Scientist: This site on a bacterial short-chain dehydrogenase is mostly loops, with acidic and basic side chains scattered among prolines and an exposed tryptophan. How does a 65-residue helical minibinder cover the greasy patches while satisfying the charges?

The target is: MIKDTMSLDNILITGSSNGLGSHLALFYAKKGHHIILHGRNGGKLKEISESIKKSGFSADYYIADLEKEDEIYKLCDYVSKKNVKFLINNAGMICPNLPFKEFEYKLIDRMILVNLVAPIKITNKLISSLHQIININSMVGIEPKKNRTIYAATKWGLKGFSESLKKEETNIKILDVYPTNIKTWPERENAMEIDFVLNKIYEAMINGETELILDGRK

The starting binder is: MSEELRDAVARSYKRIRRFAGGDEELTERIIDAFDELVERSDEYGDMTEADIDDLADFAVREISQ

Co-folded model of the target and the binder:
Amino acid sequence: MIKDTMSLDNILITGSSNGLGSHLALFYAKKGHHIILHGRNGGKLKEISESIKKSGFSADYYIADLEKEDEIYKLCDYVSKKNVKFLINNAGMICPNLPFKEFEYKLIDRMILVNLVAPIKITNKLISSLHQIININSMVGIEPKKNRTIYAATKWGLKGFSESLKKEETNIKILDVYPTNIKTWPERENAMEIDFVLNKIYEAMINGETELILDGRK
Amino acid sequence: MSEELRDAVARSYKRIRRFAGGDEELTERIIDAFDELVERSDEYGDMTEADIDDLADFAVREISQ
């Protein structure tokens, strides 16, 4: 009873209209956090927000396409007014298995904007108020893969940004998560179960860990 | 293409249909994009199940804006 009335940190979760992001949103909402959902799909965001509210918890959402610099700016402006103390950088864009010589400049720009520029700018905008950051990276950010040059660059760049930020912001809990495939849809084979991933992320944050490697390829 | 990869393609079709929620036009557009991406990616070689999954994610993103 008394714990249920305590104020908890407001959380922004990028890319939370589906997949891991939506499950993180439900997970943290049930713990009593106010969730700010984010994504491109307004219908899905509304549906998830209403589901959270019907369960007796708290949520808002903001629609933004992180492939567009002006929408990143608008998202940053919006969330700066929301007392966000916990940021989950989960939004990401993956591309086809593509030889480097086949990349078009437009696709390069879009991937860098979504996977690297957006999380950096959002973090920068919120840095003065943040207590906790989770960056959802990828095993590709540790083990680069053929035909994934730009994707790897963005994930290695996010790792480099985060490792440097950890040295500056010693009072912010920063966790980088490096997962292999996650079972975000029921037919996916050889993928980690969602509840397992959610619990491992939560445990790592509680334990003050700064890096979590979730290798489900056994 | 190997049996393993064909099975991954079949699983991606189910995922795409679930995503589209019964919208047949959307389903067909995503599957057409996905099939073309699979064909092109197969020409480059060394494709895995995970690559098939990623192509499905990309096709969904490109078509369902």
């Amino acid at each position: 009873m008394i714990k249920d009335t305590m104020s908890l940190d407001n959380i922004l979760i990028t890319g939370s209209s589906n997949g891991l992001g939506s499950h993180l949103a439900l997970f943290y909402a049930k713990k009593g956090h106010h969730i700010i959902l984010h994504g491109r799909n307004g219908g899905k965001l509304k549906e998830i927000s209403e589901s959270i509210k019907k369960s007796g918890f708290s949520a808002d959402y903001y629609i933004a396409d992180l492939e567009k610099e002006d929408e990143i700016y608008k998202l940053c402006d919006y969330v700066s007014k929301k007392n966000v103390k916990f940021l989950i950088n989960n939004a990401g864009m993956i591309c086809p298995n593509l030889p480097f010589k086949e990349f078009e400049y437009k696709l390069i720009d879009r991937m860098i904007l979504v996977n690297l520029v957006a999380p950096i700018k959002i973090t920068n905008k919120l840095i003065s108020s943040l207590h906790q950051i989770i960056n959802i990276n990828s095993m590709v950010g540790i083990e680069p893969k053929k035909n994934r040059t730009i994707y790897a660059a963005t994930k290695w760049g996010l790792k480099g940004f985060s490792e440097s930020l950890k040295k500056e912001e010693t009072n912010i809990k920063i966790l980088d998560v490096y997962p292999t495939n996650i079972k975000t849809w029921p037919e996916r084979e050889n993928a980690m179960e969602i509840d397992f991933v959610l619990n491992k992320i939560y445990e790592a944050m509680i334990n003050g860990e700064t890096e979590l490697i979730l290798d489900g390829r056994k | 293409m190997s049996e393993e990869l064909r099975d991954a393609v079949a699983r991606s079709y189910k995922r795409i249909r679930r995503f589209a929620g019964g919208d047949e036009e959307l389903t067909e557009r995503i599957i057409d994009a996905f099939d073309e991406l699979v064909e092109r990616s197969d020409e480059y070689g060394d494709m895995t199940e995970a690559d098939i999954d990623d192509l499905a994610d990309f096709a969904v993103r490109e078509i369902s804006q």

Colleague: Initially, the binder's helix 1 lies along target W185 to E189, helix 2 meets target P96, P99 and E102, and helix 3 spans the site. All structures and outcomes here are computed, with no experimental confirmation. Each trial is compared with the best design so far, the reference.

Scientist: If R15Y+D53Y were made, would the binder lose grip?

Colleague: No, its predicted grip tightens greatly, and this becomes the reference. In helix 1, Y15 keeps the contact with target W185 and adds E187. In helix 3, Y53 gives up a salt bridge to target R188 but packs along W185, R188 and E189, hydrogen-bonding to the E189 backbone. Binder D57 now pairs with R188. Broad rings plausibly suit this loop, though neither edit is isolated.

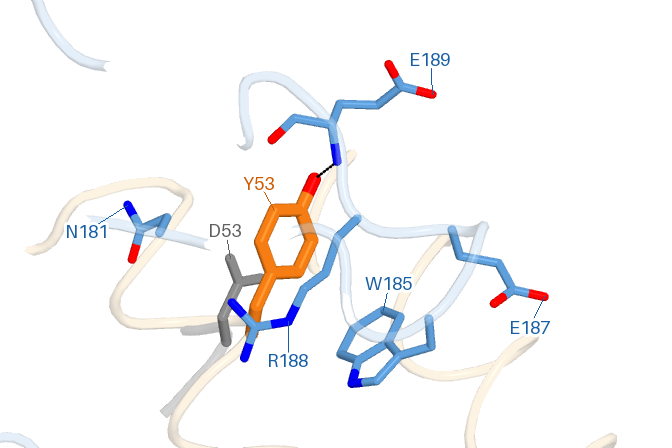
D53Y beside target W185, R188 and E189, with the old side chain gray, the new one orange and target residues blue. Dashes in these pictures mark polar contacts in a single prediction; a bond that most other predictions lack is treated as absent in the text.

Scientist: Is it true that R18L+Q65M would leave binding unaffected?

Colleague: No, predicted binding drops sharply, with no reliable pose to inspect. R18, in helix 1, rested on target P186 and formed a salt bridge with E187, which leucine cannot do. Terminal Q65 only grazed the target, so I suspect R18L.

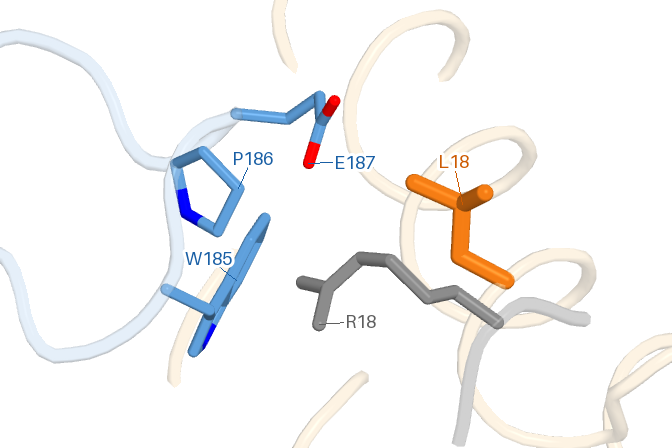
R18L with target W185, P186 and E187.

Scientist: Does R18Y+E49N bind less well than the reference?

Colleague: Yes, far less well in the prediction. Y18 packs against target W185 and P186, but the salt bridge is gone. In helix 3, N49 hydrogen-bonds to target E189 where E49 reached N190. Ring packing may be a poor substitute for charge pairing.

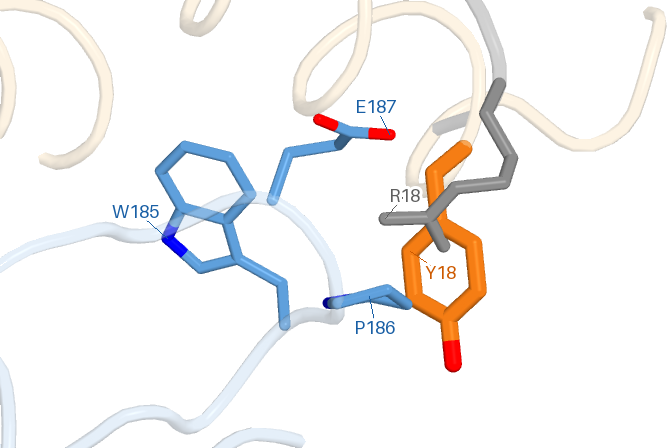
R18Y with target W185, P186 and E187.

Scientist: Might A56E be expected to bind more poorly?

Colleague: Yes, much poorer binding is expected. The helix 3 alanine just brushed target W185. Glutamate presses against it, while binder D57 loses its hydrogen bond to W185 and D54 its salt bridge to target R188. A bigger, charged residue probably disturbs these acidic neighbours.

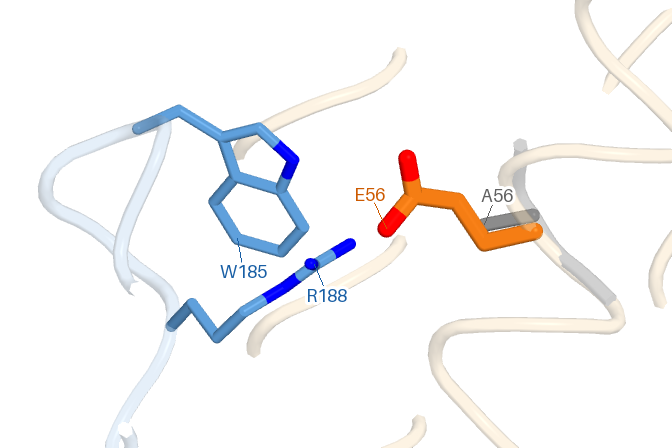
A56E with target W185 and R188.

Scientist: Would Y15M+Q65S loosen the grip?

Colleague: No, the modelled grip stays about the same, and we keep the reference. M15 still covers target W185, though not E187, and S65 is as peripheral as Q65. Position 15 apparently doesn't require a ring.

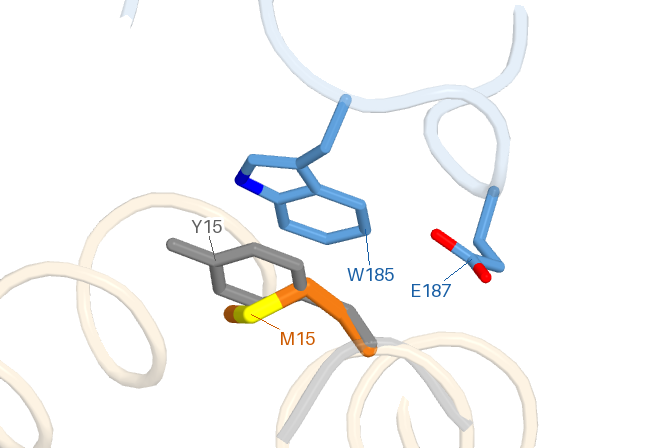
Y15M with target W185 and E187.

Scientist: Would R18M alone leave binding unaffected?

Colleague: No, computed binding falls steeply, and the binder has no dependable placement. Methionine is long and flexible but uncharged, which suggests that reaching target P186 is insufficient without a charge for E187.

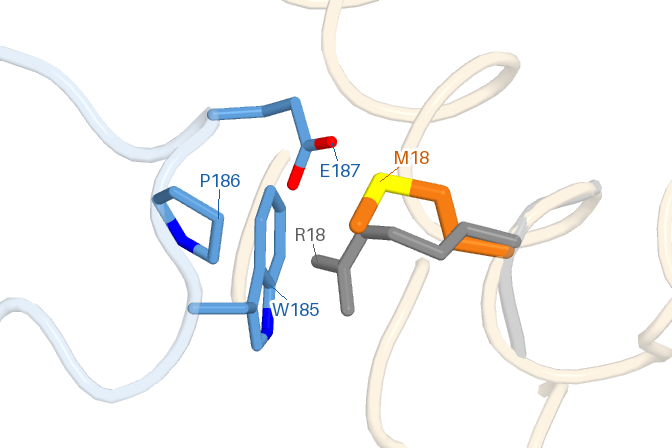
R18M laid onto the earlier design's pose, with target W185, P186 and E187.

Scientist: Does R18N+E49H bind less well than the reference?

Colleague: Yes, it is predicted to be far weaker. N18 hydrogen-bonds to target E187, but loses the salt bridge and the P186 contact. H49 packs on target N190 instead of hydrogen-bonding to it. Either could contribute, but a neutral partner for E187 seems inadequate.

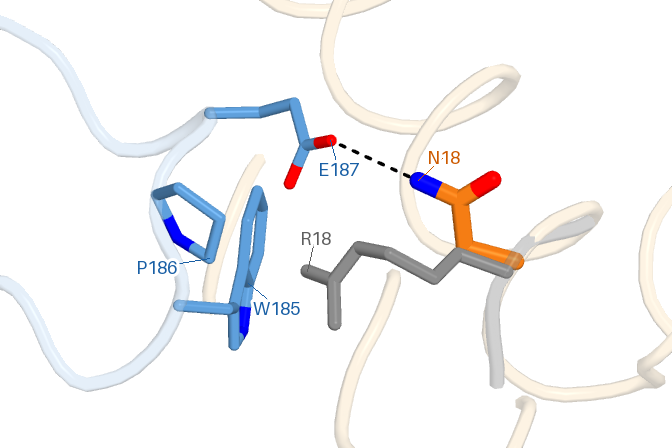
R18N with target W185, P186 and E187.

Scientist: Should we expect poorer binding from G45S?

Colleague: No, it should be similar, so the reference stands. This loop position skims target N97, and serine also skims N147. Binder Y44 gains a backbone hydrogen bond to N147 while D46 loses its salt bridge to target K146, perhaps an even exchange.

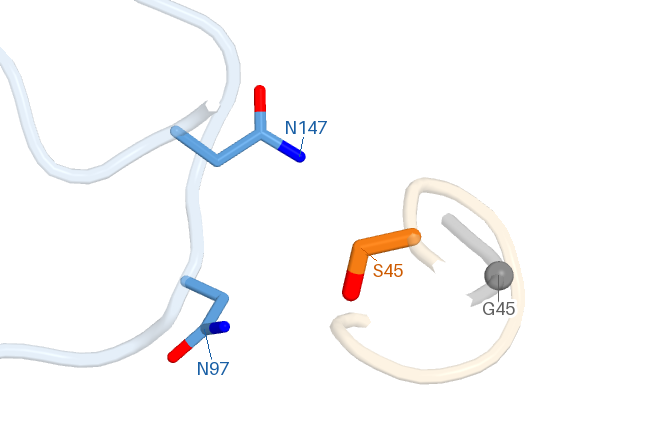
G45S with target N97 and N147.

Scientist: If E49P+Y53E were made, would it lose grip?

Colleague: Yes, its predicted grip loosens. P49 cannot hydrogen-bond to target N190. E53 forms a salt bridge with target R188 and keeps the backbone bond to E189, but no longer packs on that residue. The new charge pair seemingly cannot offset the combined losses.

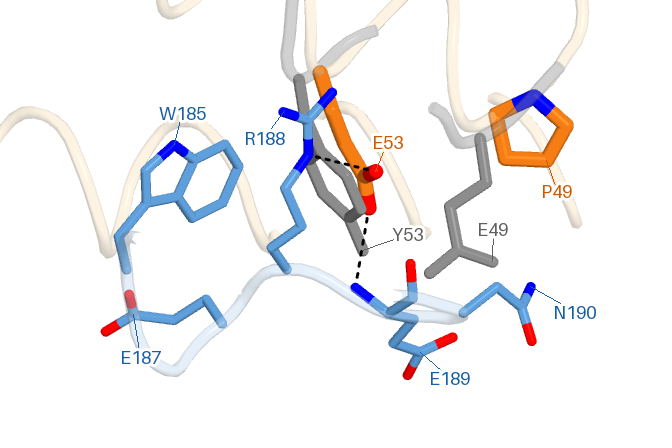
E49P+Y53E with target W185, R188, E189 and N190.

Scientist: Is it true that S64D would leave binding unaffected?

Colleague: No, predicted binding rises, making this the reference. Serine, in the binder's tail, had no lasting contact, whereas aspartate hydrogen-bonds to target N41. Its carboxylate is a good acceptor for that amide and may anchor the tail.

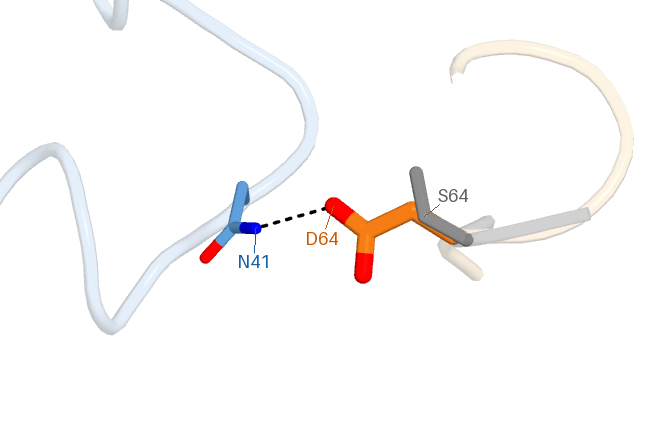
S64D with target N41.

Scientist: Does Y15M+D51K bind less well than that reference?

Colleague: Yes, far less well, as modelled. M15 retains target W185. In helix 3, K51 still touches target N97 but forfeits the aspartate's salt bridges to K145 and R148. Since Y15M was tolerated earlier, placing a positive charge among basic residues is the likelier cause.

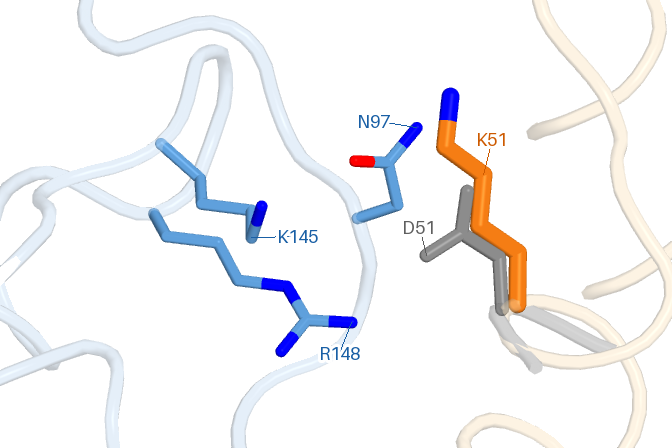
D51K with target N97, K145 and R148.

Scientist: Might E28A+A33L be expected to bind more poorly?

Colleague: No, it should bind better, and it becomes the reference. Neither helix 2 position holds a target contact before or after, so direct contacts don't explain this. Elsewhere, binder S41 and G45 gain hydrogen bonds to target N97, while salt bridges from binder D51 to K145 and D54 to R148 disappear. The helices may settle differently.

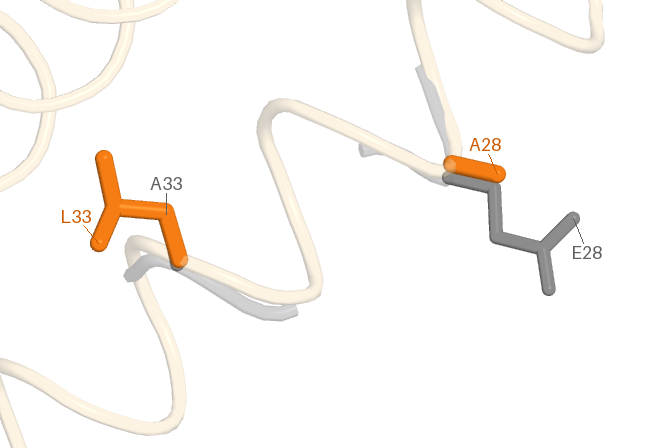
E28A+A33L, with no target residue close enough to draw.

Scientist: Would F58N+E62L lose grip on the target?

Colleague: Yes, its computed grip loosens greatly. Both sit in helix 3. F58 nestled against target M93, C95 and L107, whereas N58 just hydrogen-bonds to the I94 backbone. L62 abandons the salt bridge to target R110. Hydrophobic cover and charge pairing go together, so their costs can't be separated.

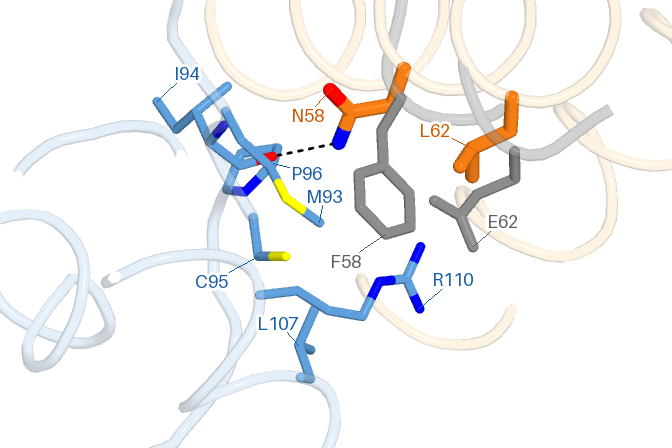
F58N+E62L with target M93, I94, C95, L107 and R110.

Scientist: Would K14R+D64T leave binding unaffected?

Colleague: No, a large drop is predicted. In helix 1, K14 lay against target E187, which R14 hardly reaches despite having the same charge. T64 loses the hydrogen bonds to target R40 and N41. Like serine, threonine may make a poor anchor here, though K14R could matter too.

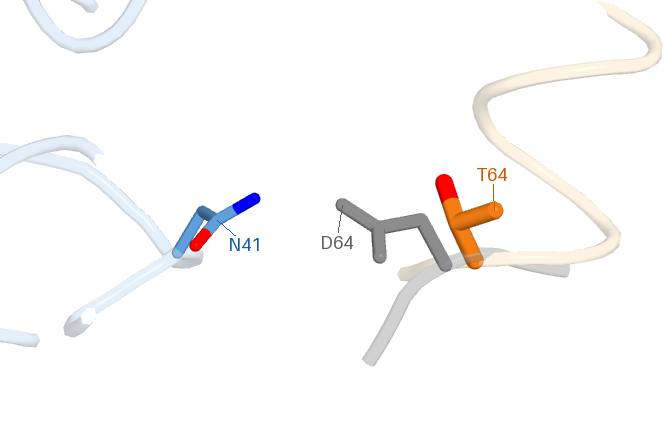
D64T with target N41.

Scientist: Does R18H+E62M bind less well than the reference?

Colleague: Yes, the prediction is far weaker. Histidine, shorter and mostly neutral, only grazes target E187, and M62 merely brushes target M93 and R110. Each edit removes a salt bridge, which probably explains it.

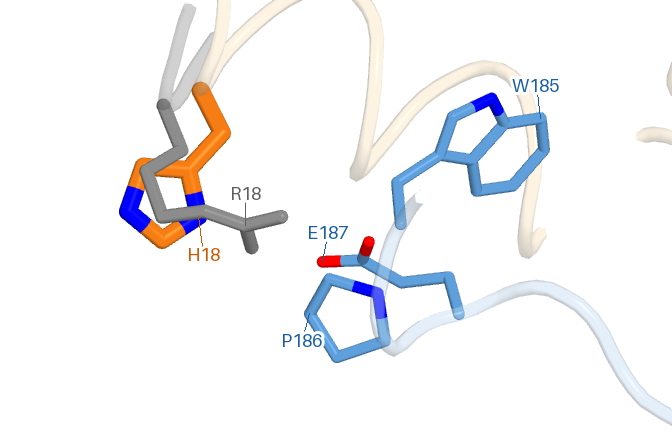
R18H with target W185, P186 and E187.

Scientist: Might R11V+F19I bind more poorly?

Colleague: Yes, much poorer binding is expected. V11 keeps target E187 but loses E189, and I19 loses the phenylalanine's packing on target K44. These smaller, beta-branched residues have less reach and may also destabilize helix 1.

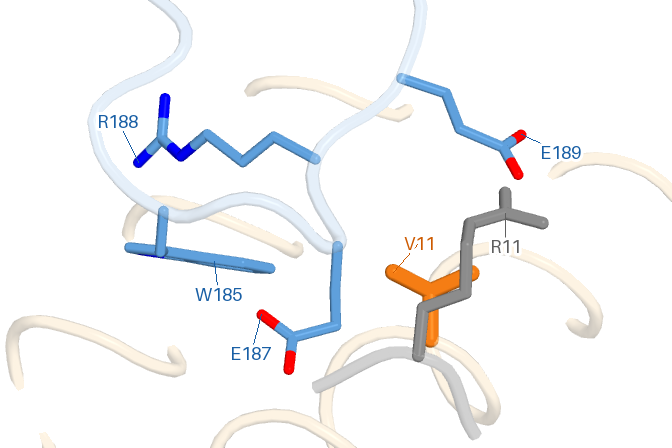
R11V with target E187 and E189.

Scientist: If Y15D+Y53Q were made, would its grip suffer?

Colleague: Yes, severely, according to the prediction. D15 still meets target W185 and hydrogen-bonds to the E187 backbone, but brings negative charge to an acidic stretch. Q53 gains a hydrogen bond to target N181 while losing packing on W185 and E189. New polar contacts apparently don't replace the lost nonpolar surface.

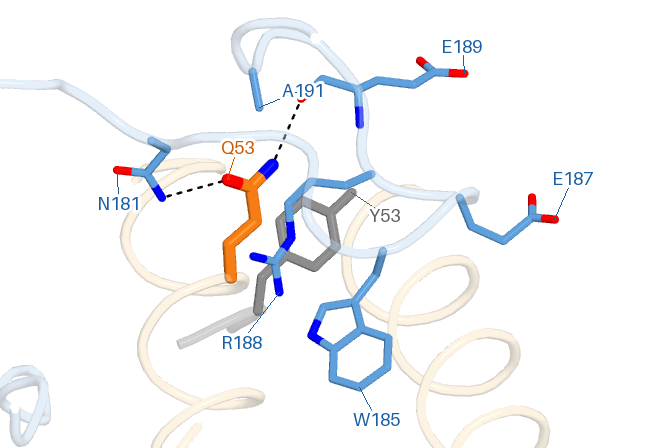
Y53Q with target N181, W185, R188 and E189.

Scientist: Is it true that R18Y alone would leave binding unaffected?

Colleague: No, predicted binding drops heavily. Tyrosine holds no stable contact here, surrendering both target P186 and E187. With no accompanying edit, this again points to arginine's combination of reach and charge.

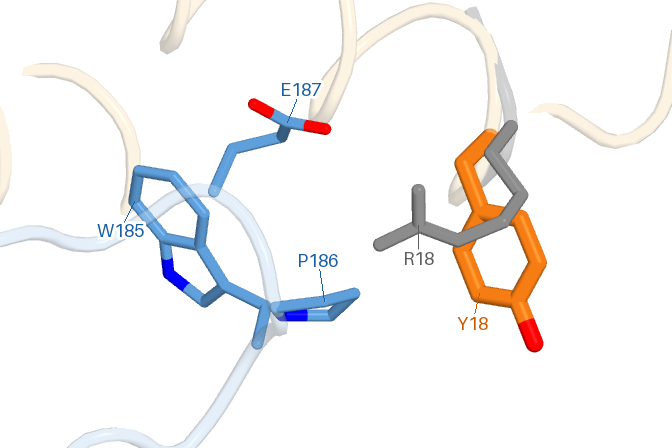
R18Y with target W185, P186 and E187.

Scientist: Which design comes out best overall?

Colleague: The one carrying R15Y+E28A+A33L+D53Y+S64D. It is predicted to bind far better than the start, with a confidently modelled interface.

Its sequence is: MSEELRDAVARSYKYIRRFAGGDEELTARIIDLFDELVERSDEYGDMTEADIYDLADFAVREIDQ

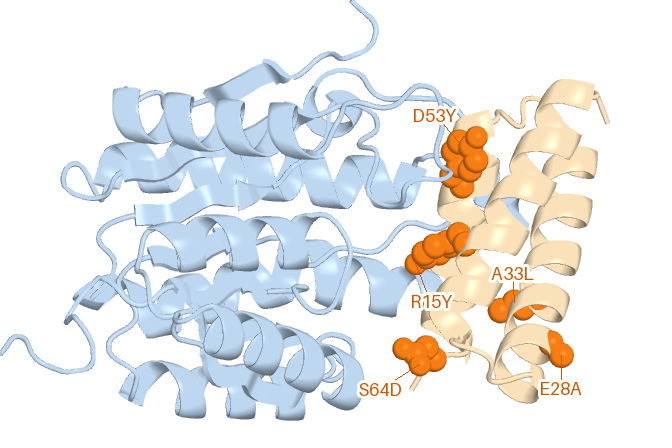
The final complex, with the target pale blue, the binder pale orange and side chains that differ from the start as orange spheres.

Scientist: So what does this target want from a binder?

Colleague: The predictions most clearly favor arginine at binder position 18, against target P186 and E187. Around target W185, they favor tyrosine or methionine at 15, tyrosine at 53 and a small residue at 56. They favor aspartate at 64 for target N41, and the E28A+A33L pair away from the interface.

On evidence from paired edits, they also favor keeping binder D51 near target R148, E62 opposite R110, and F58 on the M93, C95 and L107 patch, along with binder R11, K14 and F19. Binder positions 45 and 65 appear to tolerate serine. The changes to avoid are neutralizing 18, putting glutamate at 56 and, less certainly, reversing the charge at 51 or trading the interface's aromatic rings for smaller polar side chains.